User: The target is a DUF3459 domain-containing protein from Mediterraneibacter, possibly just one domain of it.

Target sequence: MKSAKRERKYRKRLDTILNFYKKLIQLRKKLPVIANGTIRFLDEESEGVIGYVRELEGTKLVVLCNLCEEENKVVWQSEWDSYELLLGNYSDGKVDGTLRPYECKVMRSI

Starting nanobody, numbered sequentially along the chain: QVQLVESGGGLVQAEGSLRLSCLVSGDEFNTYAVGWYRQAPGKQREFVARILSNGNILYADSVRGRFTISKDNSKKTLYLQMGSLQPEDTAVYYCRLASIDDYWGQGTQVTVSS

Here is the predicted structure of the unmutated complex.
């Protein structure tokens, strides 16, 4: 039935977000900006997207997560074009202003 | 575990060319930024060139126009084509894969004679 297939699809995608979050918690030990940095949320008008910036001593870390099964766009800031992807739950490493279903990524300045 | 192995270094005369290669083990090569750094005797390691996950390429000002970075995802190999080499380019060149674990190769020596 459609609801059972849809529920299995959602469950797999939610598990992907949970695994991403587990890795992000482990990053705390390696990255002082996660443990001690300031935090500023981005684009609070997007209900399905969580975005925030951590900053410590000139290092910025941008976290973007799409909590929806629909594709969402973020307000892309030009400085992010030079940031390095540190962690993502899609294996192709695509980094642009579009977040695919349940896509999460962490990017670092410099 | 990701491993990076550089090759292609050597002795070359000024104005000469060399092509460096870096073989990367693991699928992380296709996901994360890869790049080249170098360290001259008595100096700190410095950025040379990198390819970001989005495909954008960045060069240090000192090598722009002379060096070309590229990669072959099917071979998991990163390249640095170095042209118009100068004695100041003499260094150990390191391959880097920039993820949360930040992997480095052991380096390959490039020596440019005047």
């Amino acid at each position: 039935m459609k609801s059972a297939k849809r529920e299995r699809k959602y469950r797999k995608r939610l598990d992907t977000i949970l695994n991403f979050y587990k890795k992000l918690i482990q990053l705390r030990k390696k990255l002082p900006v996660i443990a001690n940095g300031t935090i500023r949320f981005l684009d609070e008008e997007s209900e399905g997207v969580i975005g925030y910036v951590r900053e410590l001593e000139g290092t910025k870390l941008v976290v973007l997560c799409n909590l929806c099964e629909e594709e969402n766009k973020v307000v892309w800031q030009s400085e992010w074009d030079s940031y390095e992807l540190l962690l993502g739950n899609y294996s192709d490493g695509k980094v642009d202003g579009t977040l695919r279903p349940y896509e999460c990524k962490v990017m670092r300045s410099i | 575990q990701v491993q990076l192995v550089e090759s292609g270094g050597g002795l070359v005369q000024a104005e000469g060319s060399l092509r460096l290669s870096c073989l990367v083990s693991g699928d992380e090569f296709n996901t994360y930024a890869v790049g080249w750094y170098r360290q001259a005797p008595g100096k700190q390691r410095e950025f040379v060139a990198r390819i970001l996950s989005n495909g954008n390429i960045l060069y240090a000002d000192s090598v722009r126009g002379r060096f070309t970075i590229s990669k072959d995802n099917s071979k998991k190999t990163l390249y640095l084509q170095m042209g118009s080499l100068q004695p100041e380019d003499t260094a150990v060149y390191y391959c880097r894969l920039a993820s949360i674990d930040d992997y480095w190769g052991q380096g390959t020596q490039v020596t440019v004679s005047s």

Model: All structures and outcomes discussed here are computed, and none comes from an experiment.

User: What does R96Y do in the nanobody's CDR3?

Model: Predicted affinity falls, so the starting design remains the parent. R96 forms a salt bridge with the target's E84, though it also lies near the like-charged target R108. Tyrosine cannot supply that bridge, and the variant has no reliable placement on the target.

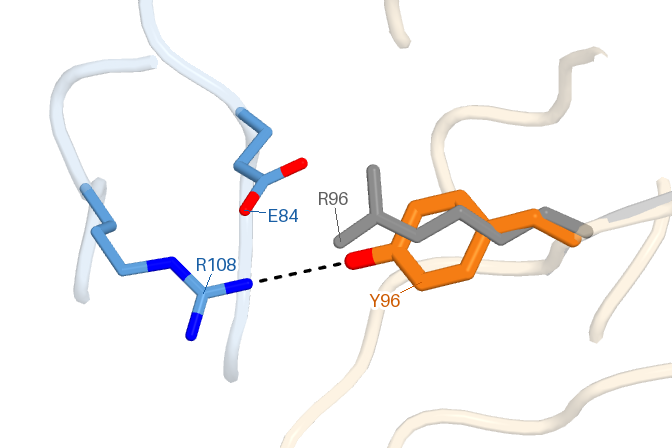
R96Y beside target E84 and R108, with the old side chain in gray, the new one in orange and target residues in blue. Dashes in these pictures mark polar contacts in a single prediction; some don't hold up in repeat predictions, and the text doesn't count them.

User: What about S53W, in CDR2?

Model: It is computed to be unfavorable. The small S53 rests against target L85 and V95, while the tryptophan variant's binding position is uncertain. A large ring may simply not fit there.

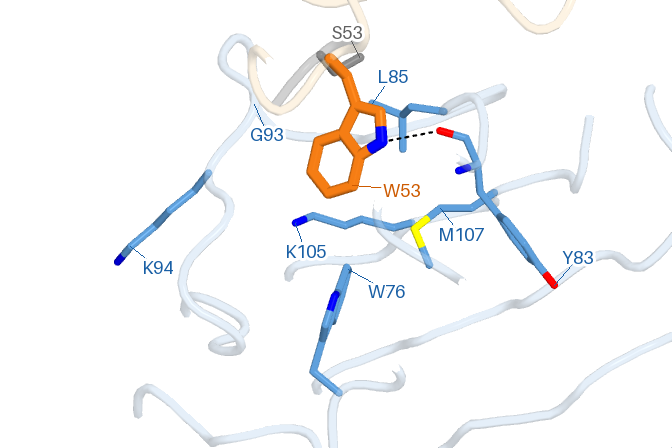
S53W with nearby target residues including L85, G93 and K94.

User: How does R96K compare with the parent?

Model: Predicted affinity is lower, and no dependable complex emerges. Lysine keeps the positive charge, so charge alone seems insufficient. Since tyrosine also fares worse, arginine's reach and flat hydrogen-bonding tip may be what suits target E84.

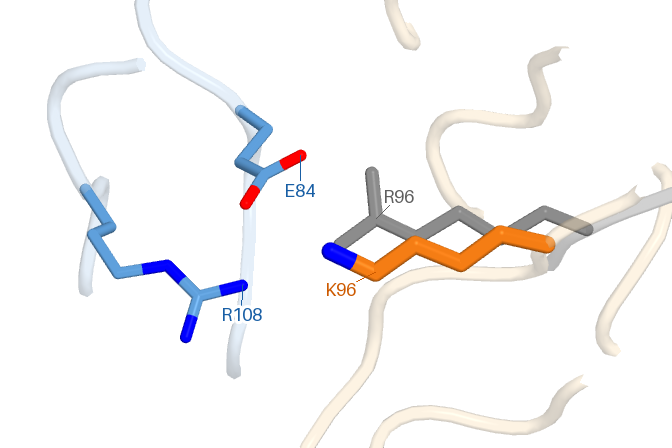
R96K alongside target E84 and R108.

User: And I100L, in CDR3?

Model: Predicted affinity drops. I100 leans on target L27, and its backbone hydrogen-bonds to the backbone of target L86. Leucine is just as large and hydrophobic, yet its contacts cannot be assigned with confidence, which suggests that side-chain shape matters here.

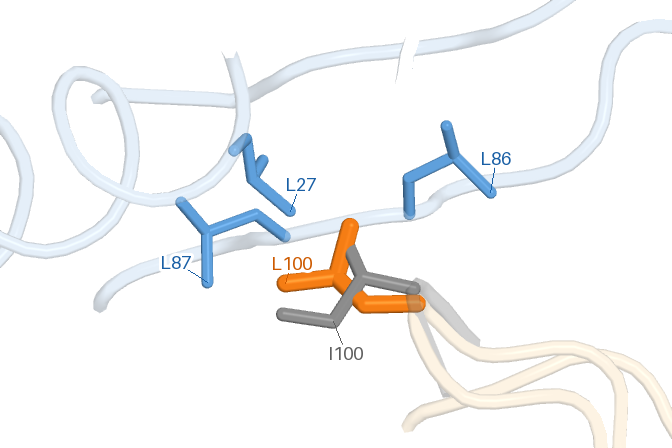
I100L near target L27, L86 and L87.

User: What happens with S99K/I100R?

Model: The pair is computed to be unfavorable, with an unresolved binding position. In the parent, S99 only grazes target L85 and L86, and I100 meets target L27. Added positive charge may suit these leucines poorly, especially with target K30 nearby, but either substitution could be responsible.

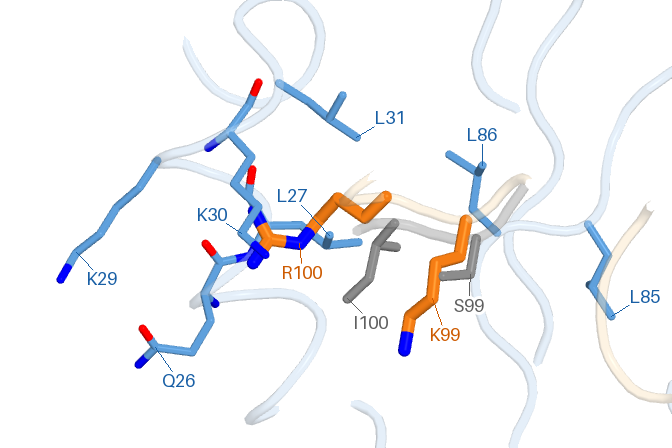
S99K/I100R laid onto the parent's pose, with target residues including L27, K30, L85 and L86.

User: How does Y32K/L52G fare?

Model: Predicted affinity is lower. Y32 in CDR1 lies against target L85 and L86, and L52 in CDR2 touches target S82. The variant trades an aromatic ring for a charge, removes the other side chain and docks ambiguously. This round cannot separate those effects.

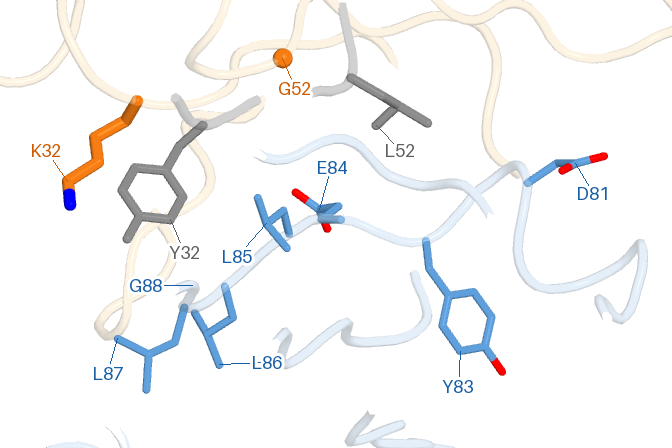
Y32K/L52G with target residues including D81, L85 and L86.

User: What does R50F/L58I do in CDR2?

Model: Predicted affinity falls. R50 presses against target E84 and forms a salt bridge with it, while L58 contacts target S82. The new contacts are uncertain. Phenylalanine cannot pair with the acid, a plausible cost, though L58I may contribute.

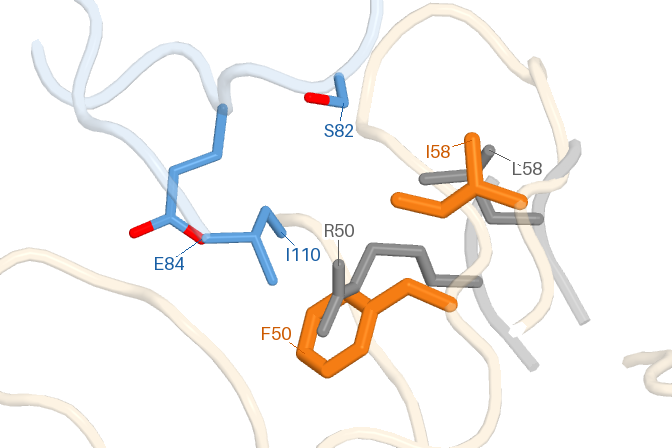
R50F/L58I near target S82, E84 and I110.

User: What about T31L/S53T?

Model: This is computed to be unfavorable, and the model cannot place it reliably. T31 in CDR1 hydrogen-bonds to the backbone of target S91 and touches target G93. Leucine has no hydroxyl for such a bond, and threonine adds bulk where S53 meets target L85 and V95. Either might matter.

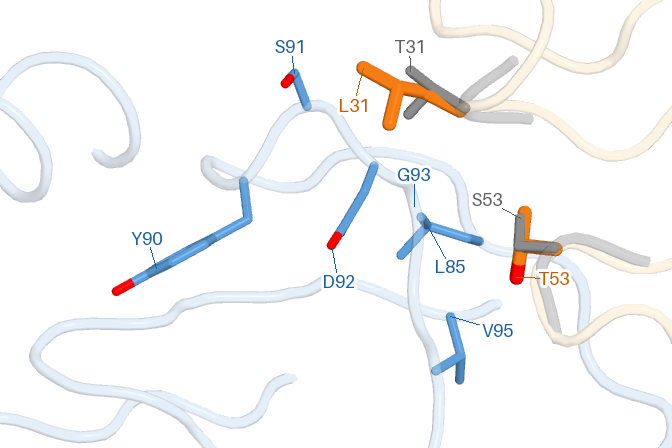
T31L/S53T superimposed on the parent's pose, with target residues including L85, S91, G93 and V95.

User: And S53R?

Model: Predicted affinity is lower, with no trustworthy binding geometry. Arginine puts a long, charged chain where serine sits against target L85 and V95. Like the tryptophan result, this hints at limited room.

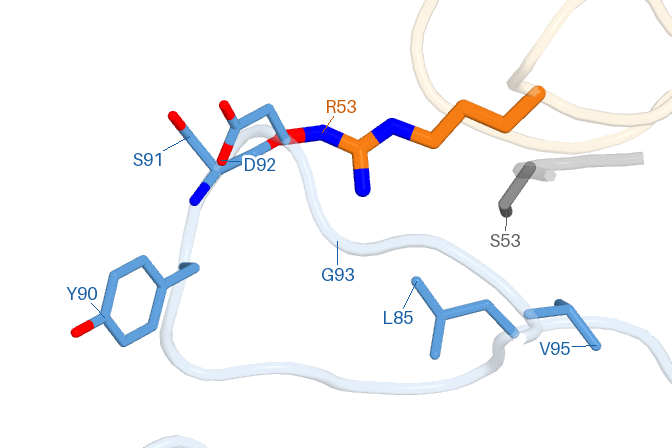
S53R with target L85, V95 and the loop from Y90 to G93.

User: How does Y32N/I100V turn out?

Model: Predicted affinity falls. Both side chains shrink, which could leave less surface for target L85 and L86 at position 32, and for target L27 at position 100. The complex is too uncertain to confirm either loss.

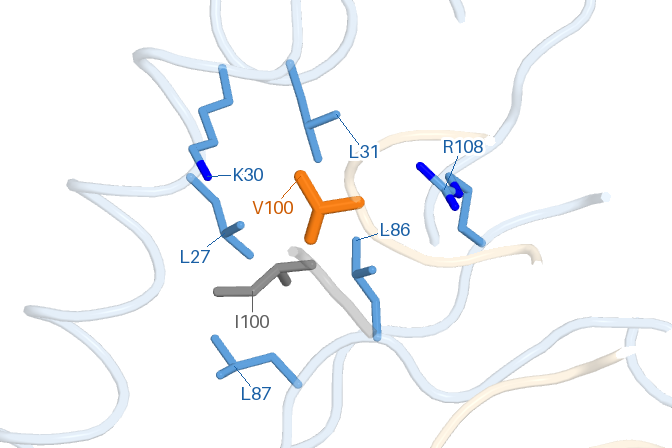
The I100V substitution near target residues including L27, L86 and L87.

User: What about Y32Q/I100F?

Model: That combination is computed to be unfavorable and yields no settled complex. Glutamine lacks the ring that Y32 lays on target L85 and L86, while rigid phenylalanine may fit beside target L27 less well than isoleucine. Neither is tested alone.

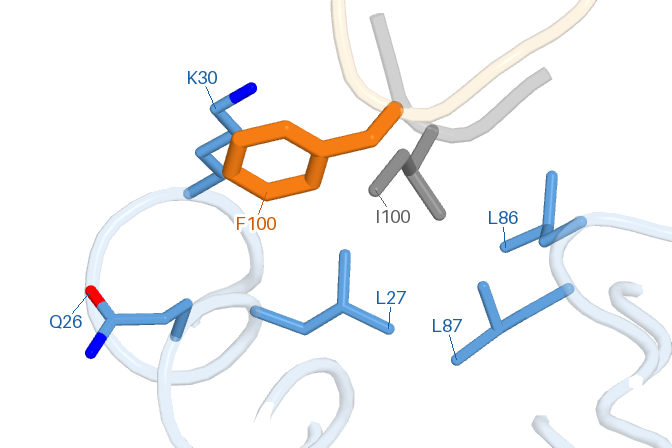
I100F overlaid on the parent's pose, beside target Q26, L27, K30, L86 and L87.

User: What comes of L52V/A98V?

Model: Predicted affinity is lower, and the placement is again doubtful. Valine shortens the side chain touching target S82 and enlarges A98 in CDR3, which just brushes target E84 and L85. Crowding at 98 is possible, but these light contacts do not settle the cause.

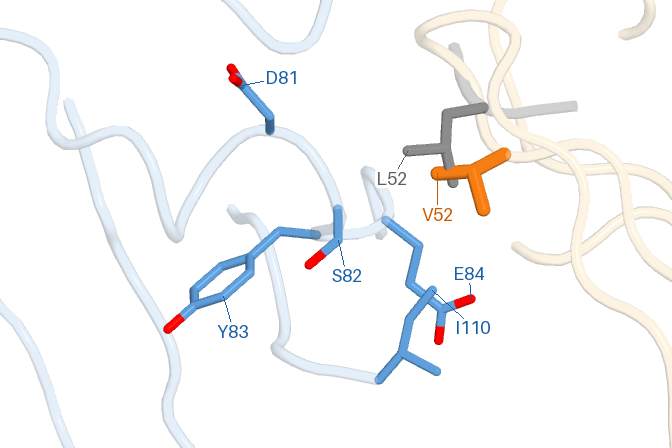
The L52V substitution near target residues including S82 and E84.

User: How does I100M/Y103F do?

Model: Predicted affinity rises, and this design becomes the parent. M100 keeps the backbone hydrogen bond to target L86 and the contact with target L27, and also reaches target K23 and Q26. A flexible, unbranched chain may follow this helix better than isoleucine or the other replacements tried. Position 103 in CDR3 makes no lasting target contact before or after, so methionine is the likelier cause, though it is not isolated.

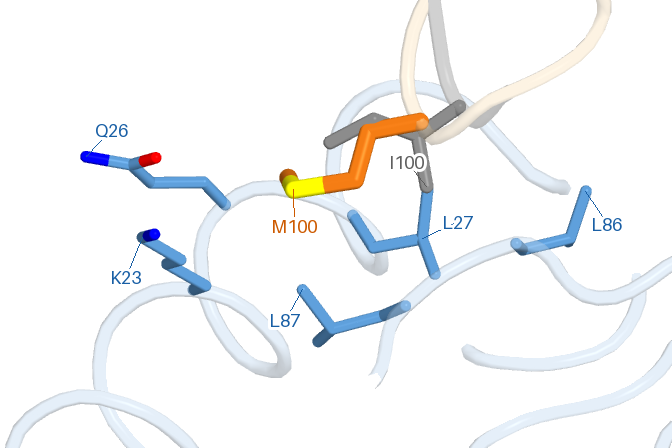
I100M with target K23, Q26, L27, L86 and L87.

User: What does R50K do to this parent?

Model: It is computed to be favorable and is carried forward. K50 retains the salt bridge to target E84 but gives up arginine's packing against target E84 and I110. The contacts do not explain the gain. Together with the phenylalanine variant, the result is consistent with a preference for positive charge here.

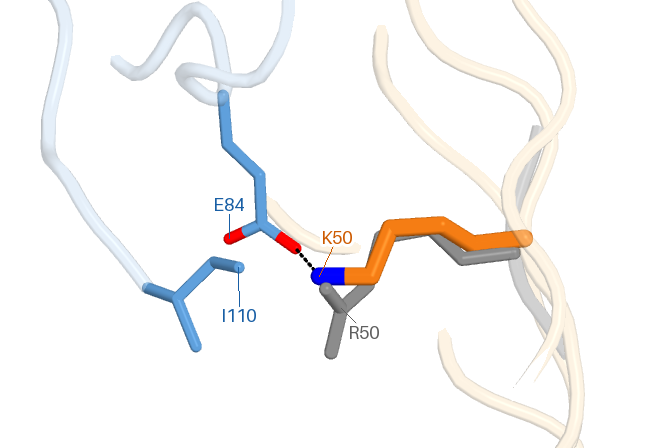
R50K beside target E84 and I110.

User: And S99Y/D102E, in CDR3?

Model: Predicted affinity is higher, so both substitutions join the parent. S99 only skims target L85 and L86, whereas Y99 hydrogen-bonds to target K23. D102 has slight contact with target R108, whereas E102 forms a salt bridge with target K30. The longer side chains may help by reaching these helix lysines, though their shares are unknown.

Elsewhere, the nanobody's Y32 gains contact with target L87 and a hydrogen bond to the backbone of target G88, and its K50 now touches target I110. Its D101 loses a salt bridge to target K30, and its N56 loses a hydrogen bond to the backbone of target D81.

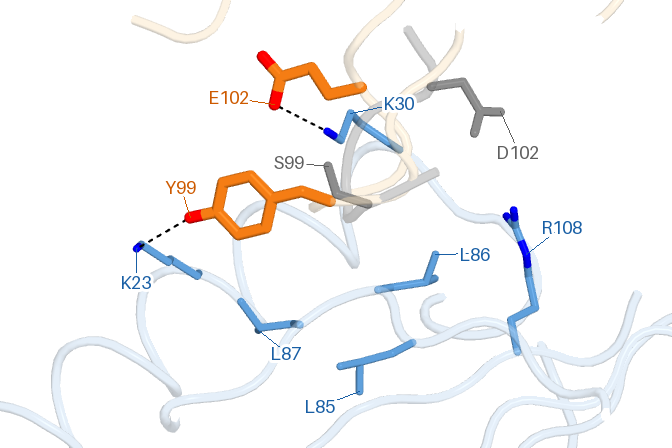
S99Y/D102E with target residues including K23, K30 and R108.

User: What is the result of L52S/L58Y?

Model: Predicted affinity rises, making this the new parent. L52 touches target S82 and L58 grazes target I110, yet neither replacement holds a persistent contact. The benefit may be indirect, through a resettled CDR2: S53 now lies against target G93 and hydrogen-bonds to its backbone, and N54 bonds to the backbone of target V95.

In exchange, the nanobody loses K50's contact with target I110, N54's bond to the backbone of target D81 and E102's bridge to target K30. Glycine and valine at 52 appear in less favorable pairs, so shrinking that residue is not a sufficient explanation.

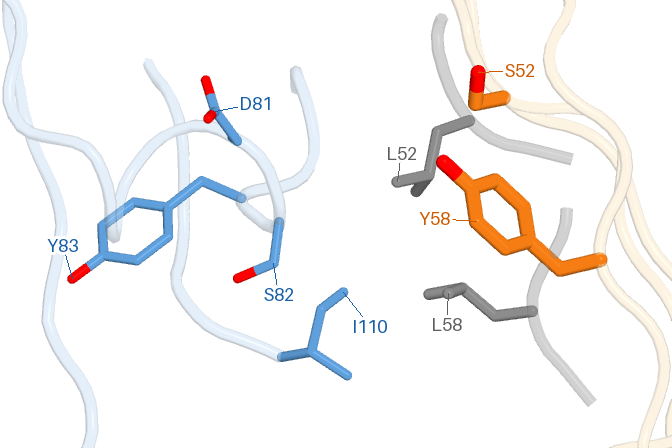
L52S/L58Y near target D81, S82, Y83 and I110.

User: How does Y32L fare?

Model: Predicted affinity falls sharply, and the parent stays. Y32 spans target L85, L86 and L87 and hydrogen-bonds to the backbone of target G88. Leucine offers neither the broad ring nor the hydroxyl, and the variant cannot be positioned reliably. This lone substitution suggests that tyrosine itself matters, in line with the paired lysine, asparagine and glutamine variants.

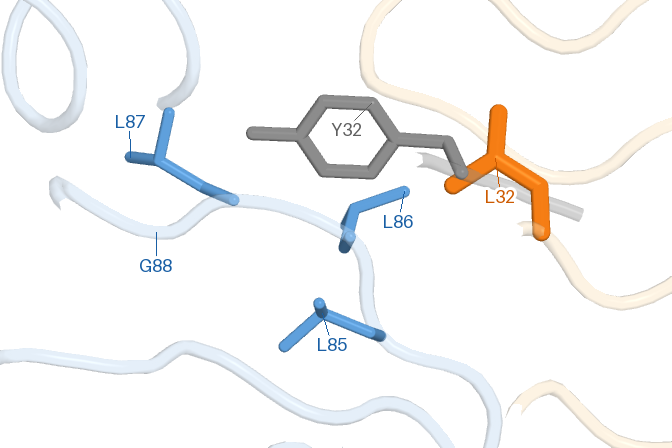
Y32L with target L85, L86, L87 and G88.

User: What about S53T/N54Y?

Model: Predicted affinity is much lower. T53 still touches target L85 but loses serine's contact and hydrogen bond with target G93. Y54 rests on target G93, K94 and V95 but lacks asparagine's bond to the backbone of target V95. The added packing apparently cannot repay those hydrogen bonds, though the blame cannot be divided between the substitutions.

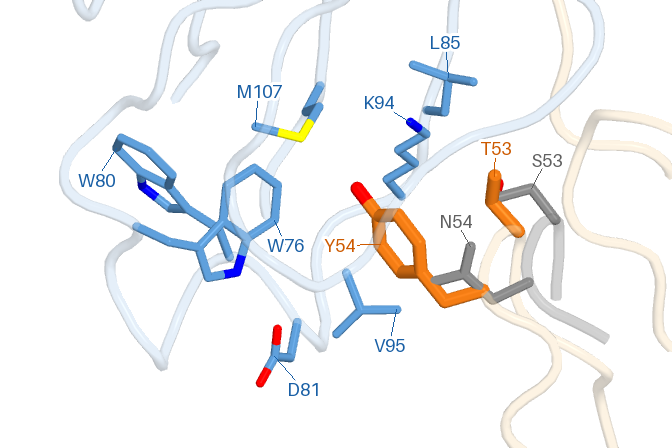
S53T/N54Y with target residues including L85, K94 and V95.

User: Which design is best overall?

Model: The parent carrying R50K/L52S/L58Y/S99Y/I100M/D102E/Y103F. Its predicted affinity is far higher than the starting design's, and its interface is modelled with confidence.

Its sequence: QVQLVESGGGLVQAEGSLRLSCLVSGDEFNTYAVGWYRQAPGKQREFVAKISSNGNIYYADSVRGRFTISKDNSKKTLYLQMGSLQPEDTAVYYCRLAYMDEFWGQGTQVTVSS

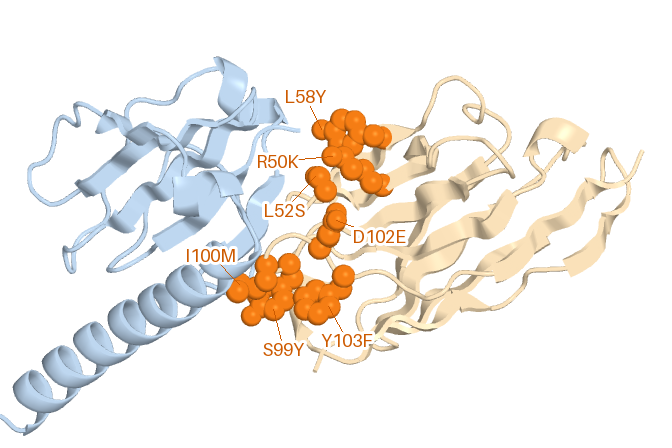
The whole final complex, with the target in pale blue, the nanobody in pale orange and side chains that differ from the start as orange spheres.

User: What does this target want from a binder?

Model: The predictions favor a binder that covers the target's strand from E84 to G88 and grips the helix and loop beside it. Along the strand, they favor tyrosine at binder position 32, lying over the leucines and bonding to the G88 backbone. Target E84 takes positive partners, lysine at binder position 50 and arginine at 96, and also contacts the binder's small A33 and A98.

At the helix, they favor flexible, hydrophobic methionine at binder position 100. It meets target K23, Q26, L27 and L87, with backbone hydrogen bonds involving target L86 and K30. Next to it, the binder's D101 touches target L31 and pairs with target R108. Along the loop, the small polar binder residues T31, S53 and N54 bond to the backbones of target S91, G93 and V95, respectively. The retained residues at binder positions 52, 58, 99, 102 and 103 arrive in pairs and have less certain roles.

The predictions argue against replacing the binder's Y32 or R96, enlarging its S53 or using leucine at 100. Combinations that remove the charge at 50, put valine, phenylalanine or arginine at 100, or trade the loop's hydrogen bonds for bulk are also computed to be unfavorable.